# Side-chain changes in a nanobody designed against peptidyl-tRNA hydrolase

The target is a eukaryotic peptidyl-tRNA hydrolase.

Target sequence: MSNIVQYIVVRSDLRSALNWPMGAVIAQCCHAATAVMHLNAGDSDTVEYLNDLDNMHKVVLEAKDEAALVKLSEKLKENEIKHKLWIEQPENIPTCIALKPYVKDTVHKYVKNFKLLKA

Starting nanobody (VHH), numbered sequentially along the chain: EVQLVESGGGVVQPGGSLRLSCAASGFTISKYYMYWYRQAAGIERELIASISLADFTYYVDSVKGRFTISRDNSENTMYLQMNSLRAEDTGLYYCARLKPRTASLAGRPLSEFLYWGQGTLVTVSS

The predicted pose of the binder on its target:
Amino acid sequence: MSNIVQYIVVRSDLRSALNWPMGAVIAQCCHAATAVMHLNAGDSDTVEYLNDLDNMHKVVLEAKDEAALVKLSEKLKENEIKHKLWIEQPENIPTCIALKPYVKDTVHKYVKNFKLLKA
Amino acid sequence: EVQLVESGGGVVQPGGSLRLSCAASGFTISKYYMYWYRQAAGIERELIASISLADFTYYVDSVKGRFTISRDNSENTMYLQMNSLRAEDTGLYYCARLKPRTASLAGRPLSEFLYWGQGTLVTVSS
Repeated sequence: MSNIVQYIVVRSDLRSALNWPMGAVIAQCCHAATAVMHLNAGDSDTVEYLNDLDNMHKVVLEAKDEAALVKLSEKLKENEIKHKLWIEQPENIPTCIALKPYVKDTVHKYVKNFKLLKA
Repeated sequence: EVQLVESGGGVVQPGGSLRLSCAASGFTISKYYMYWYRQAAGIERELIASISLADFTYYVDSVKGRFTISRDNSENTMYLQMNSLRAEDTGLYYCARLKPRTASLAGRPLSEFLYWGQGTLVTVSS
């Protein structure tokens, strides 16, 4: 069993500040995850992650606001870490980052300071 | 109650500049995504610029490089600096704020989910 994981980082302030219903927030995570998997379908980590569909592992973390989320995306881009920053339409709002599947230790340093999303 | 009041429109020659203001009341402007739209005669309103909570900006291609959206949180006011104005920039300019989200917005135009100001007229003529 590989230690390949998919990190998802979603804004906690979508609920607390923008009053989005929980379903809309969950949809952001689904959007970002679906998109990043499609964009990286040929990647070997993605293929390995999908070879065991019943045991896929995702970790959902929270970013406190838009600035924190975009700063993370810029950092990931600088380091050539494949990810999708989801921009929700029609509002044009950044909501969520999904990394492609990675071996956990490869990307842990970029996300270590983000807490698990709690209800 | 949410209110948005645009000002700063007027008549200007091609190549000139104008600065539009959008004074907000009933909410704190820094906590919402804000938009500028314009409407030429006989045409539907079109989005021309937006500013995010972290001050990321979007511009349609026709105004990119000429228009700058900004806000002053201490004055609760959003601005649109318009430089190098052209005849095709003539129209009624509206500021707008996003409404609270209650459902999926997929397949529906953004304009249905905005509070609108009354508009300020910009005329670019030689």

All structures and binding changes are computed rather than measured, reflecting how favorable each variant's predicted interface appears.

## Design 1: Y35G

The change Y35G removes a CDR1 side chain that hydrogen-bonds to the backbone of target E91. It merits attention because it is predicted to impair binding. The variant cannot be placed reliably on the target, so its contacts are unknown, although losing the hydrogen bond and the ring's bulk is a plausible cause. The starting nanobody remains the reference, the best design so far, on which each change is made.

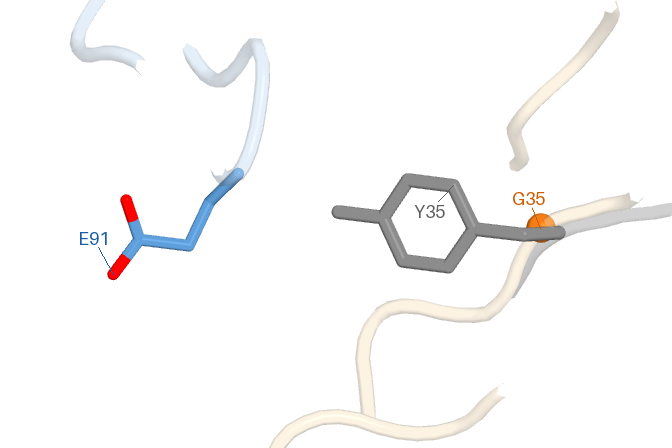
Y35G beside target E91, with the old side chain gray, the new one orange and target residues blue. Throughout, dashed lines are the polar contacts of just the one model drawn; the text follows the consensus of the predictions, so the two can differ.

## Design 2: A54T

In CDR2, binder A54 rests against E66 and A67 on a target helix. Once A54T is introduced, the nanobody is predicted to become a much tighter binder, and this design becomes the reference.

T54 keeps both contacts and hydrogen-bonds to E66 through its side chain and backbone. The pose also shifts: binder Y35 packs against target E91, binder S50 hydrogen-bonds to target N92, and binder F56 trades target E66 for I87. Binder L98 and R101 lose their packing against target E91 and E88, respectively. A small hydroxyl donor probably suits the E66 carboxylate, though the repositioning may also contribute.

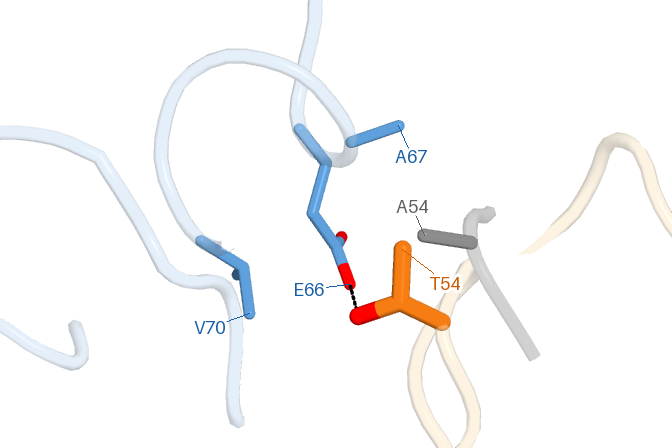
A54T with target E66, A67 and V70.

## Design 3: T54M

T54M replaces the threonine that hydrogen-bonds to target E66 and lies against E66 and A67. Predicted engagement of the target wanes sharply, and T54 is retained. No dependable binding arrangement emerges for the variant. Methionine has no hydroxyl and is longer than either alanine or threonine, so it may not fit this close to the helix.

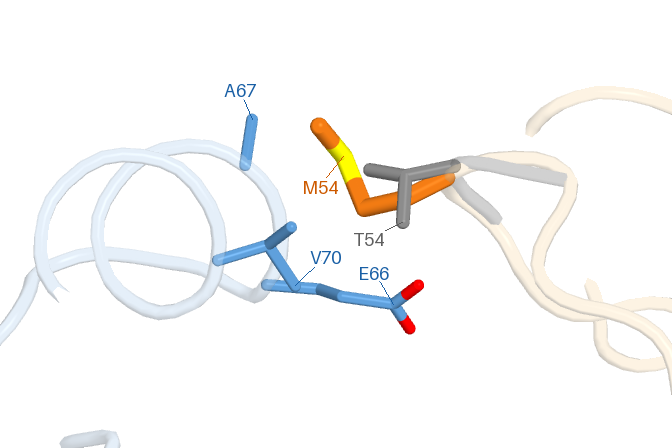
T54M laid onto the earlier design's pose, with target E66, A67 and V70.

## Design 4: S50Y

Binder S50, in CDR2, hydrogen-bonds to target N92. With S50Y applied, binding is expected to be enhanced, and the reference now carries both A54T and S50Y.

Y50 hydrogen-bonds to target E66 and packs against E66 and I93. The pose moves again, bringing binder framework residue L47 against target N92 and binder F56 against target E66 and A67. Binder S52 and L53 give up their hydrogen bonds to E66, and L53 its packing there. Tyrosine's reach, with a ring for the isoleucine and a hydroxyl for the carboxylate, seems to outweigh these losses.

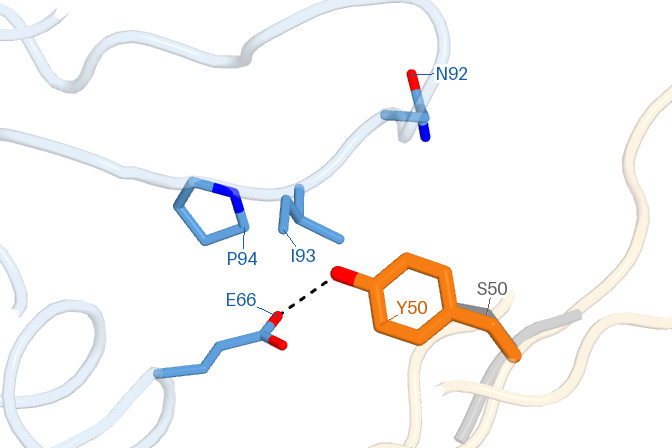
S50Y with the old binder laid onto the new pose, showing target E66, N92, I93 and P94.

## Design 5: R101M

In CDR3, binder R101 forms salt bridges with target E88 and E91, packs against both and against W20, and hydrogen-bonds to the Q89 backbone. With R101M, the nanobody ends up binding worse in the prediction, so the reference stands. M101 touches only target W20 and P21. Methionine can mimic arginine's aliphatic stem, but that apparently cannot compensate for losing the charged tip.

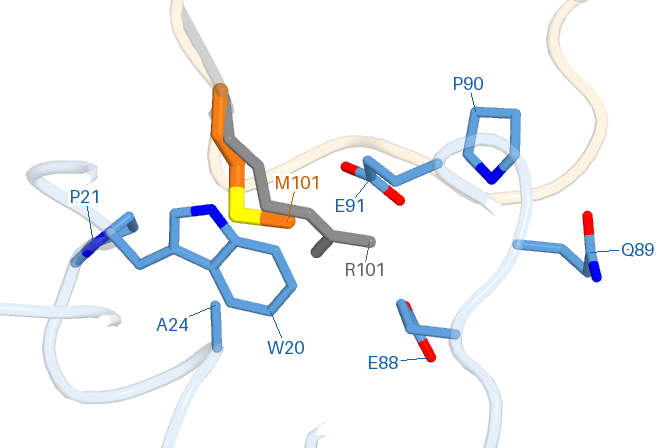
R101M with target W20, P21, E88, Q89 and E91.

## Design 6: F56Y

Binder F56, in CDR2, lies across target E66, A67 and V70. Following F56Y, modelled binding is essentially unaltered, and the change is not carried forward. Y56 covers the same helical residues and gains no hydrogen bond, which suggests that the ring does the work and the hydroxyl is merely tolerated.

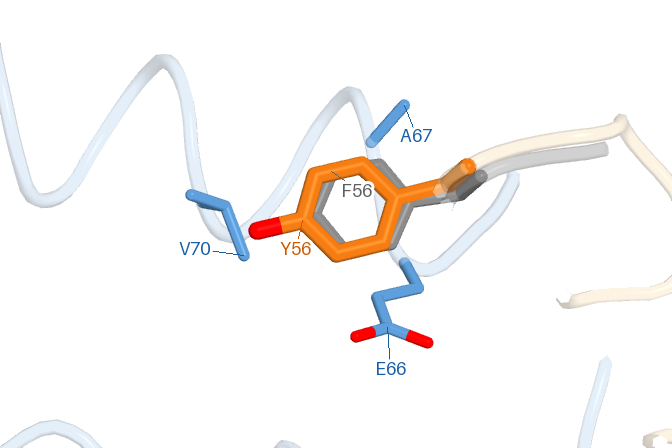
F56Y with target E66, A67 and V70.

## Design 7: R101W

R101W puts an indole in place of the arginine that pairs with target E88 and E91 and contacts W20 and Q89. The change is of interest because it is predicted to weaken binding, and R101 stays. W101 settles against target W20, P21 and A24. A large ring finds nonpolar partners here, but they probably offer less than the acidic pair it abandons.

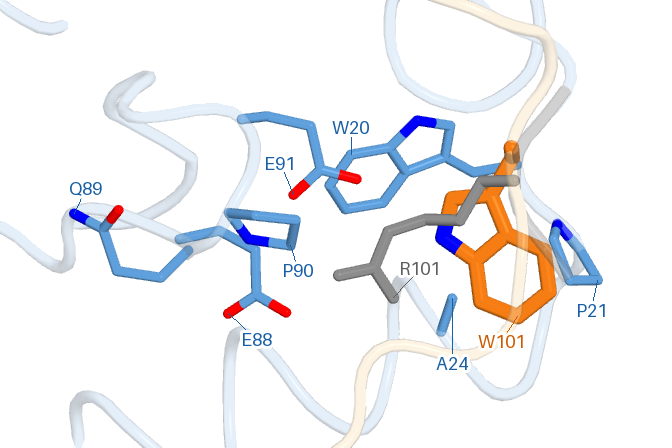
R101W with target W20, P21, A24, E88 and E91.

## Design 8: L98R

Binder L98, in CDR3, packs against target E91. Once L98R is introduced, the modelled nanobody becomes a weaker binder, and leucine is kept. R98 contacts target P90 and E91 without forming a salt bridge, while binder R101 loses its hydrogen bond to the target Q89 backbone. Although a positive charge near a glutamate looks attractive, a second arginine may disturb the one already in place.

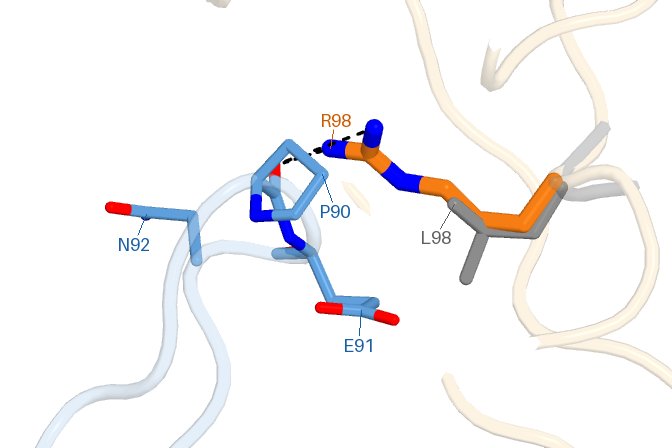
L98R with target P90, E91 and N92.

## Design 9: Y58F

Y58F removes the hydroxyl from a CDR2 tyrosine that only grazes target N92. Predicted engagement of the target persists about unchanged, and the reference keeps Y58. F58 makes the same marginal contact, so the hydroxyl at this peripheral position seems to contribute little.

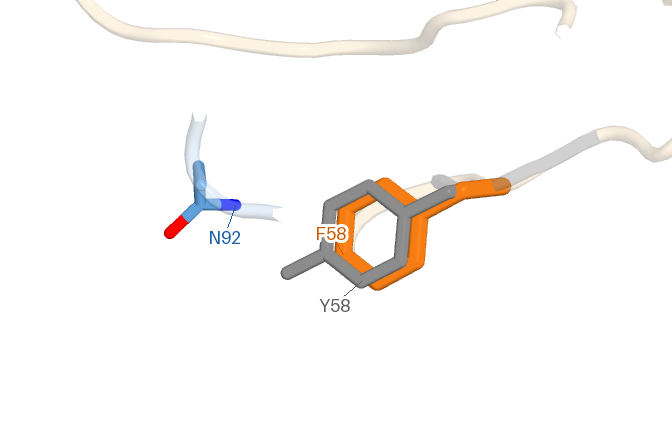
Y58F with target N92.

## Design 10: F56H

F56H places a smaller, polar ring where binder F56 covers target E66, A67 and V70. With this change applied, binding is expected to be reduced, and F56 remains. H56 contacts the same residues and adds a hydrogen bond to E66. Since tyrosine is tolerated, the likely need is a broad, largely nonpolar ring face over A67 and V70, which an extra hydrogen bond does not replace.

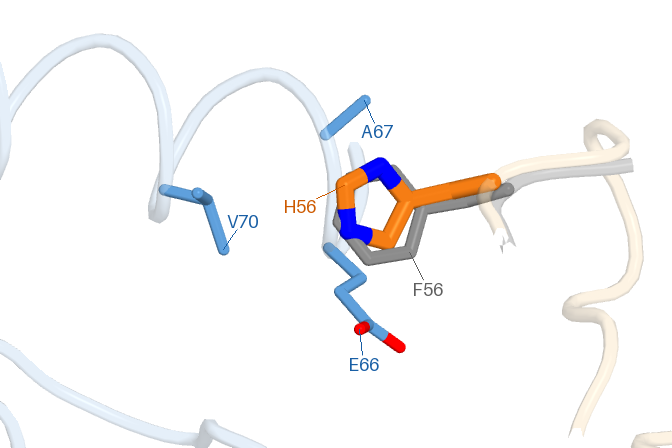
F56H with target E66, A67 and V70.

## Design 11: L53F

Binder L53, in CDR2, makes a hydrophobic contact with target L18. With L53F, the nanobody ends up with poorer predicted binding, and the change is dropped. F53 retains L18 and extends to target D13 and A17. The wider contact does not explain the decline, though a rigid nonpolar ring beside an aspartate could be unfavorable.

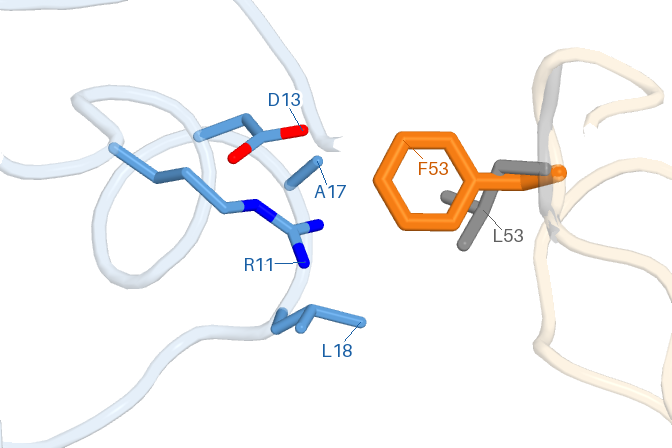
L53F with target R11, D13, A17 and L18.

## Design 12: Y35F

In the reference, binder Y35 both packs against target E91 and hydrogen-bonds to its backbone. Following Y35F, computed binding is reduced, so tyrosine stays. F35 scarcely reaches E91, and binder R101 loses its bond to the target Q89 backbone, although binder L110 gains contact with target P90. Because only the hydroxyl is removed, its hydrogen bond probably helps hold this target loop against the nanobody.

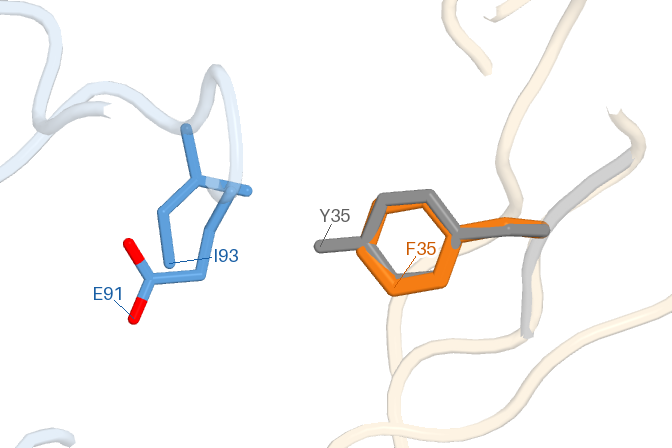
Y35F with target E91 and I93.

## Design 13: L98E

L98E introduces an acid where binder L98 rests on target E91. The change is informative because it is predicted to impair binding, and it is not adopted. E98 loses contact with E91 and only brushes target L18, plausibly through repulsion between carboxylates. Given that arginine also fares worse, neutral packing appears to suit this position better than either charge.

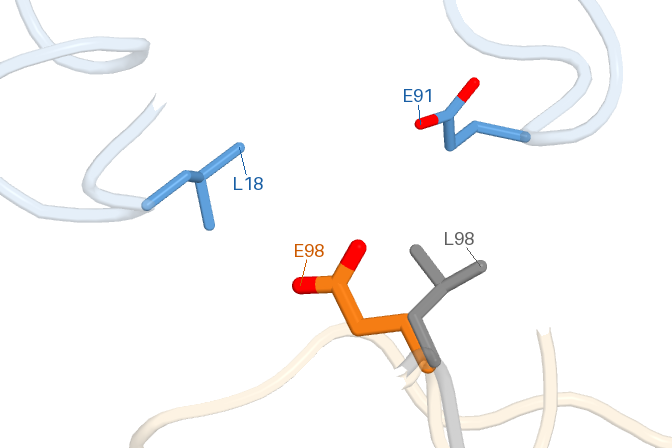
L98E with target L18 and E91.

## Design 14: Y33F

Binder Y33, in CDR1, hydrogen-bonds to target R11 and E66 and packs against L18 and I93. Predicted engagement by the Y33F variant falls steeply, leaving the reference as it is. The variant's placement is too uncertain to assign contacts. Phenylalanine preserves the ring, so the hydroxyl linking R11 and E66 is likely an important anchor.

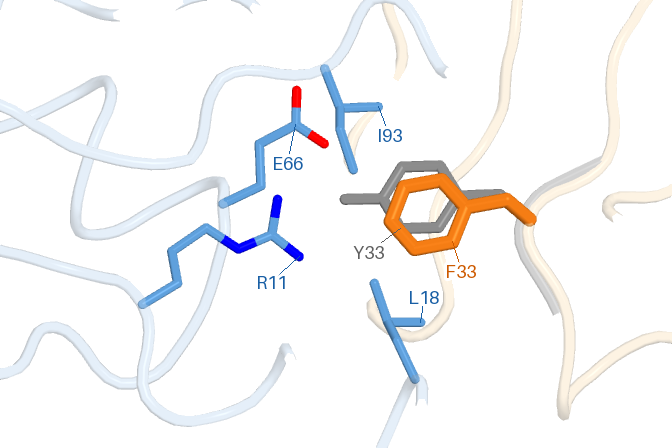
Y33F laid onto the earlier design's pose, with target R11, L18, E66 and I93.

## Design 15: R101Y

R101Y substitutes a neutral, hydrogen-bonding aromatic for the arginine that engages target W20, E88, Q89 and E91. With it applied, binding is expected to diminish, and arginine is retained. Like tryptophan, Y101 lies against target W20, P21 and A24. Its hydroxyl recovers none of the polar contacts, again pointing to the value of the charged group.

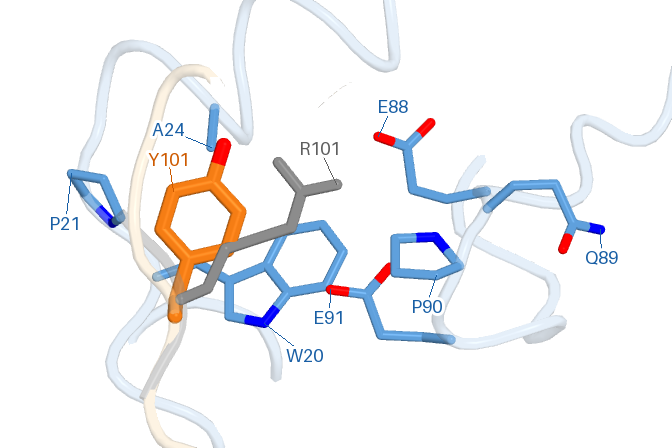
R101Y with target W20, P21, A24, E88 and E91.

## Design 16: Y35H

Y35H shortens the binder side chain that rests on target E91 and bonds to its backbone. The nanobody ends up binding less well in the prediction, and the reference is unchanged. H35 makes only glancing contact with E91, while binder Y50 gains a hydrogen bond to the target N92 backbone. Histidine can donate a hydrogen bond, but probably cannot span the distance that tyrosine does.

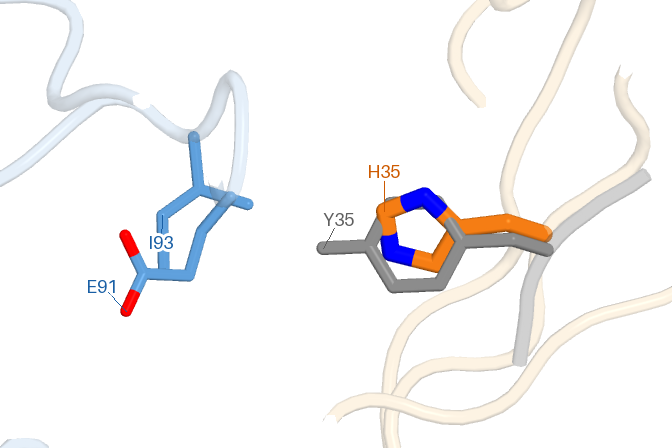
Y35H with target E91 and I93.

## Design 17: Y35S

Y35S keeps a hydroxyl but removes the ring through which binder Y35 reaches target E91. Following this change, predicted binding is greatly reduced, and Y35 is kept. S35 has no persistent target contact. New contacts elsewhere, a hydrogen bond from binder Y58 to target N92 and packing of binder L110 against target P90, do not compensate. The hydroxyl seems useful only when a ring positions it.

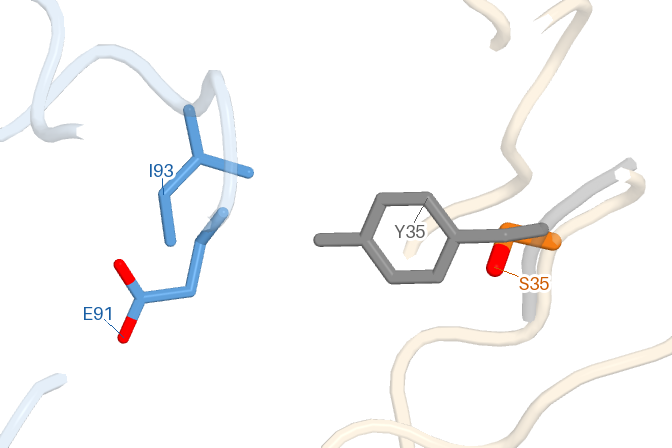
Y35S with target E91 and I93.

## Design 18: R101G

R101G deletes the side chain that forms salt bridges with target E88 and E91, bonds to Q89 and leans on W20. Following the change, computed binding drops markedly, and the reference stands. G101 only skims target L18 and P21, while binder L110 picks up target P90. Glycine probably fares worse than methionine, tryptophan or tyrosine because it forfeits the W20 packing as well as the polar contacts.

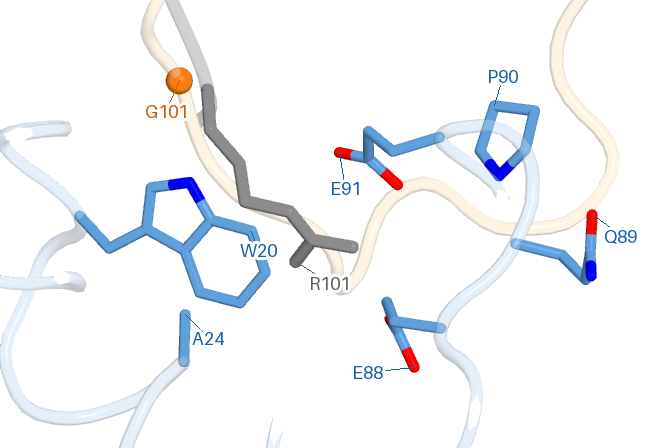
R101G with target W20, E88, Q89 and E91.

## The final design and what the target favors

The best design overall is design 4, which carries A54T and S50Y. It is predicted to bind far better than the starting nanobody, with moderate confidence in the modelled interface.

Final sequence: EVQLVESGGGVVQPGGSLRLSCAASGFTISKYYMYWYRQAAGIERELIAYISLTDFTYYVDSVKGRFTISRDNSENTMYLQMNSLRAEDTGLYYCARLKPRTASLAGRPLSEFLYWGQGTLVTVSS

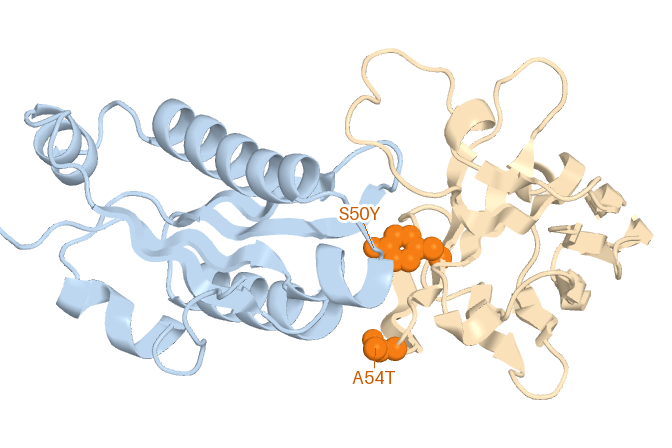
The final complex, with the target pale blue, the binder pale orange and the changed side chains Y50 and T54 as orange spheres.

Around target E66, the predictions favor tyrosines that combine hydrogen bonding with packing. Binder Y33 links target R11 and E66 while contacting L18 and I93, and binder Y50 engages E66 and I93. Binder position 56 prefers phenylalanine or tyrosine to histidine over the helix. At binder position 54, threonine is strongly favored over alanine and methionine, although T54 is not among the main contacts once S50Y shifts the pose.

Along the target stretch from E88 to E91, the predictions favor tyrosine at binder position 35, to reach the E91 backbone, and arginine at binder position 101, to pair with both glutamates while lying against target W20. Leucine is the preferred residue of those tried at binder positions 53 and 98, facing target L18 and E91, respectively. Binder L47 against target N92, and binder L105 and F113 against target P90, complete the interface but are untested. Binder position 58 accepts tyrosine or phenylalanine.

The predictions disfavor removing the hydroxyl of binder Y33 or Y35, shortening Y35, replacing R101 with a neutral residue, charging position 98, and adding further bulk at 53 or 54. An extra contact is not enough to improve predicted binding here; it appears to help only when the side chain's size and polarity also match the site.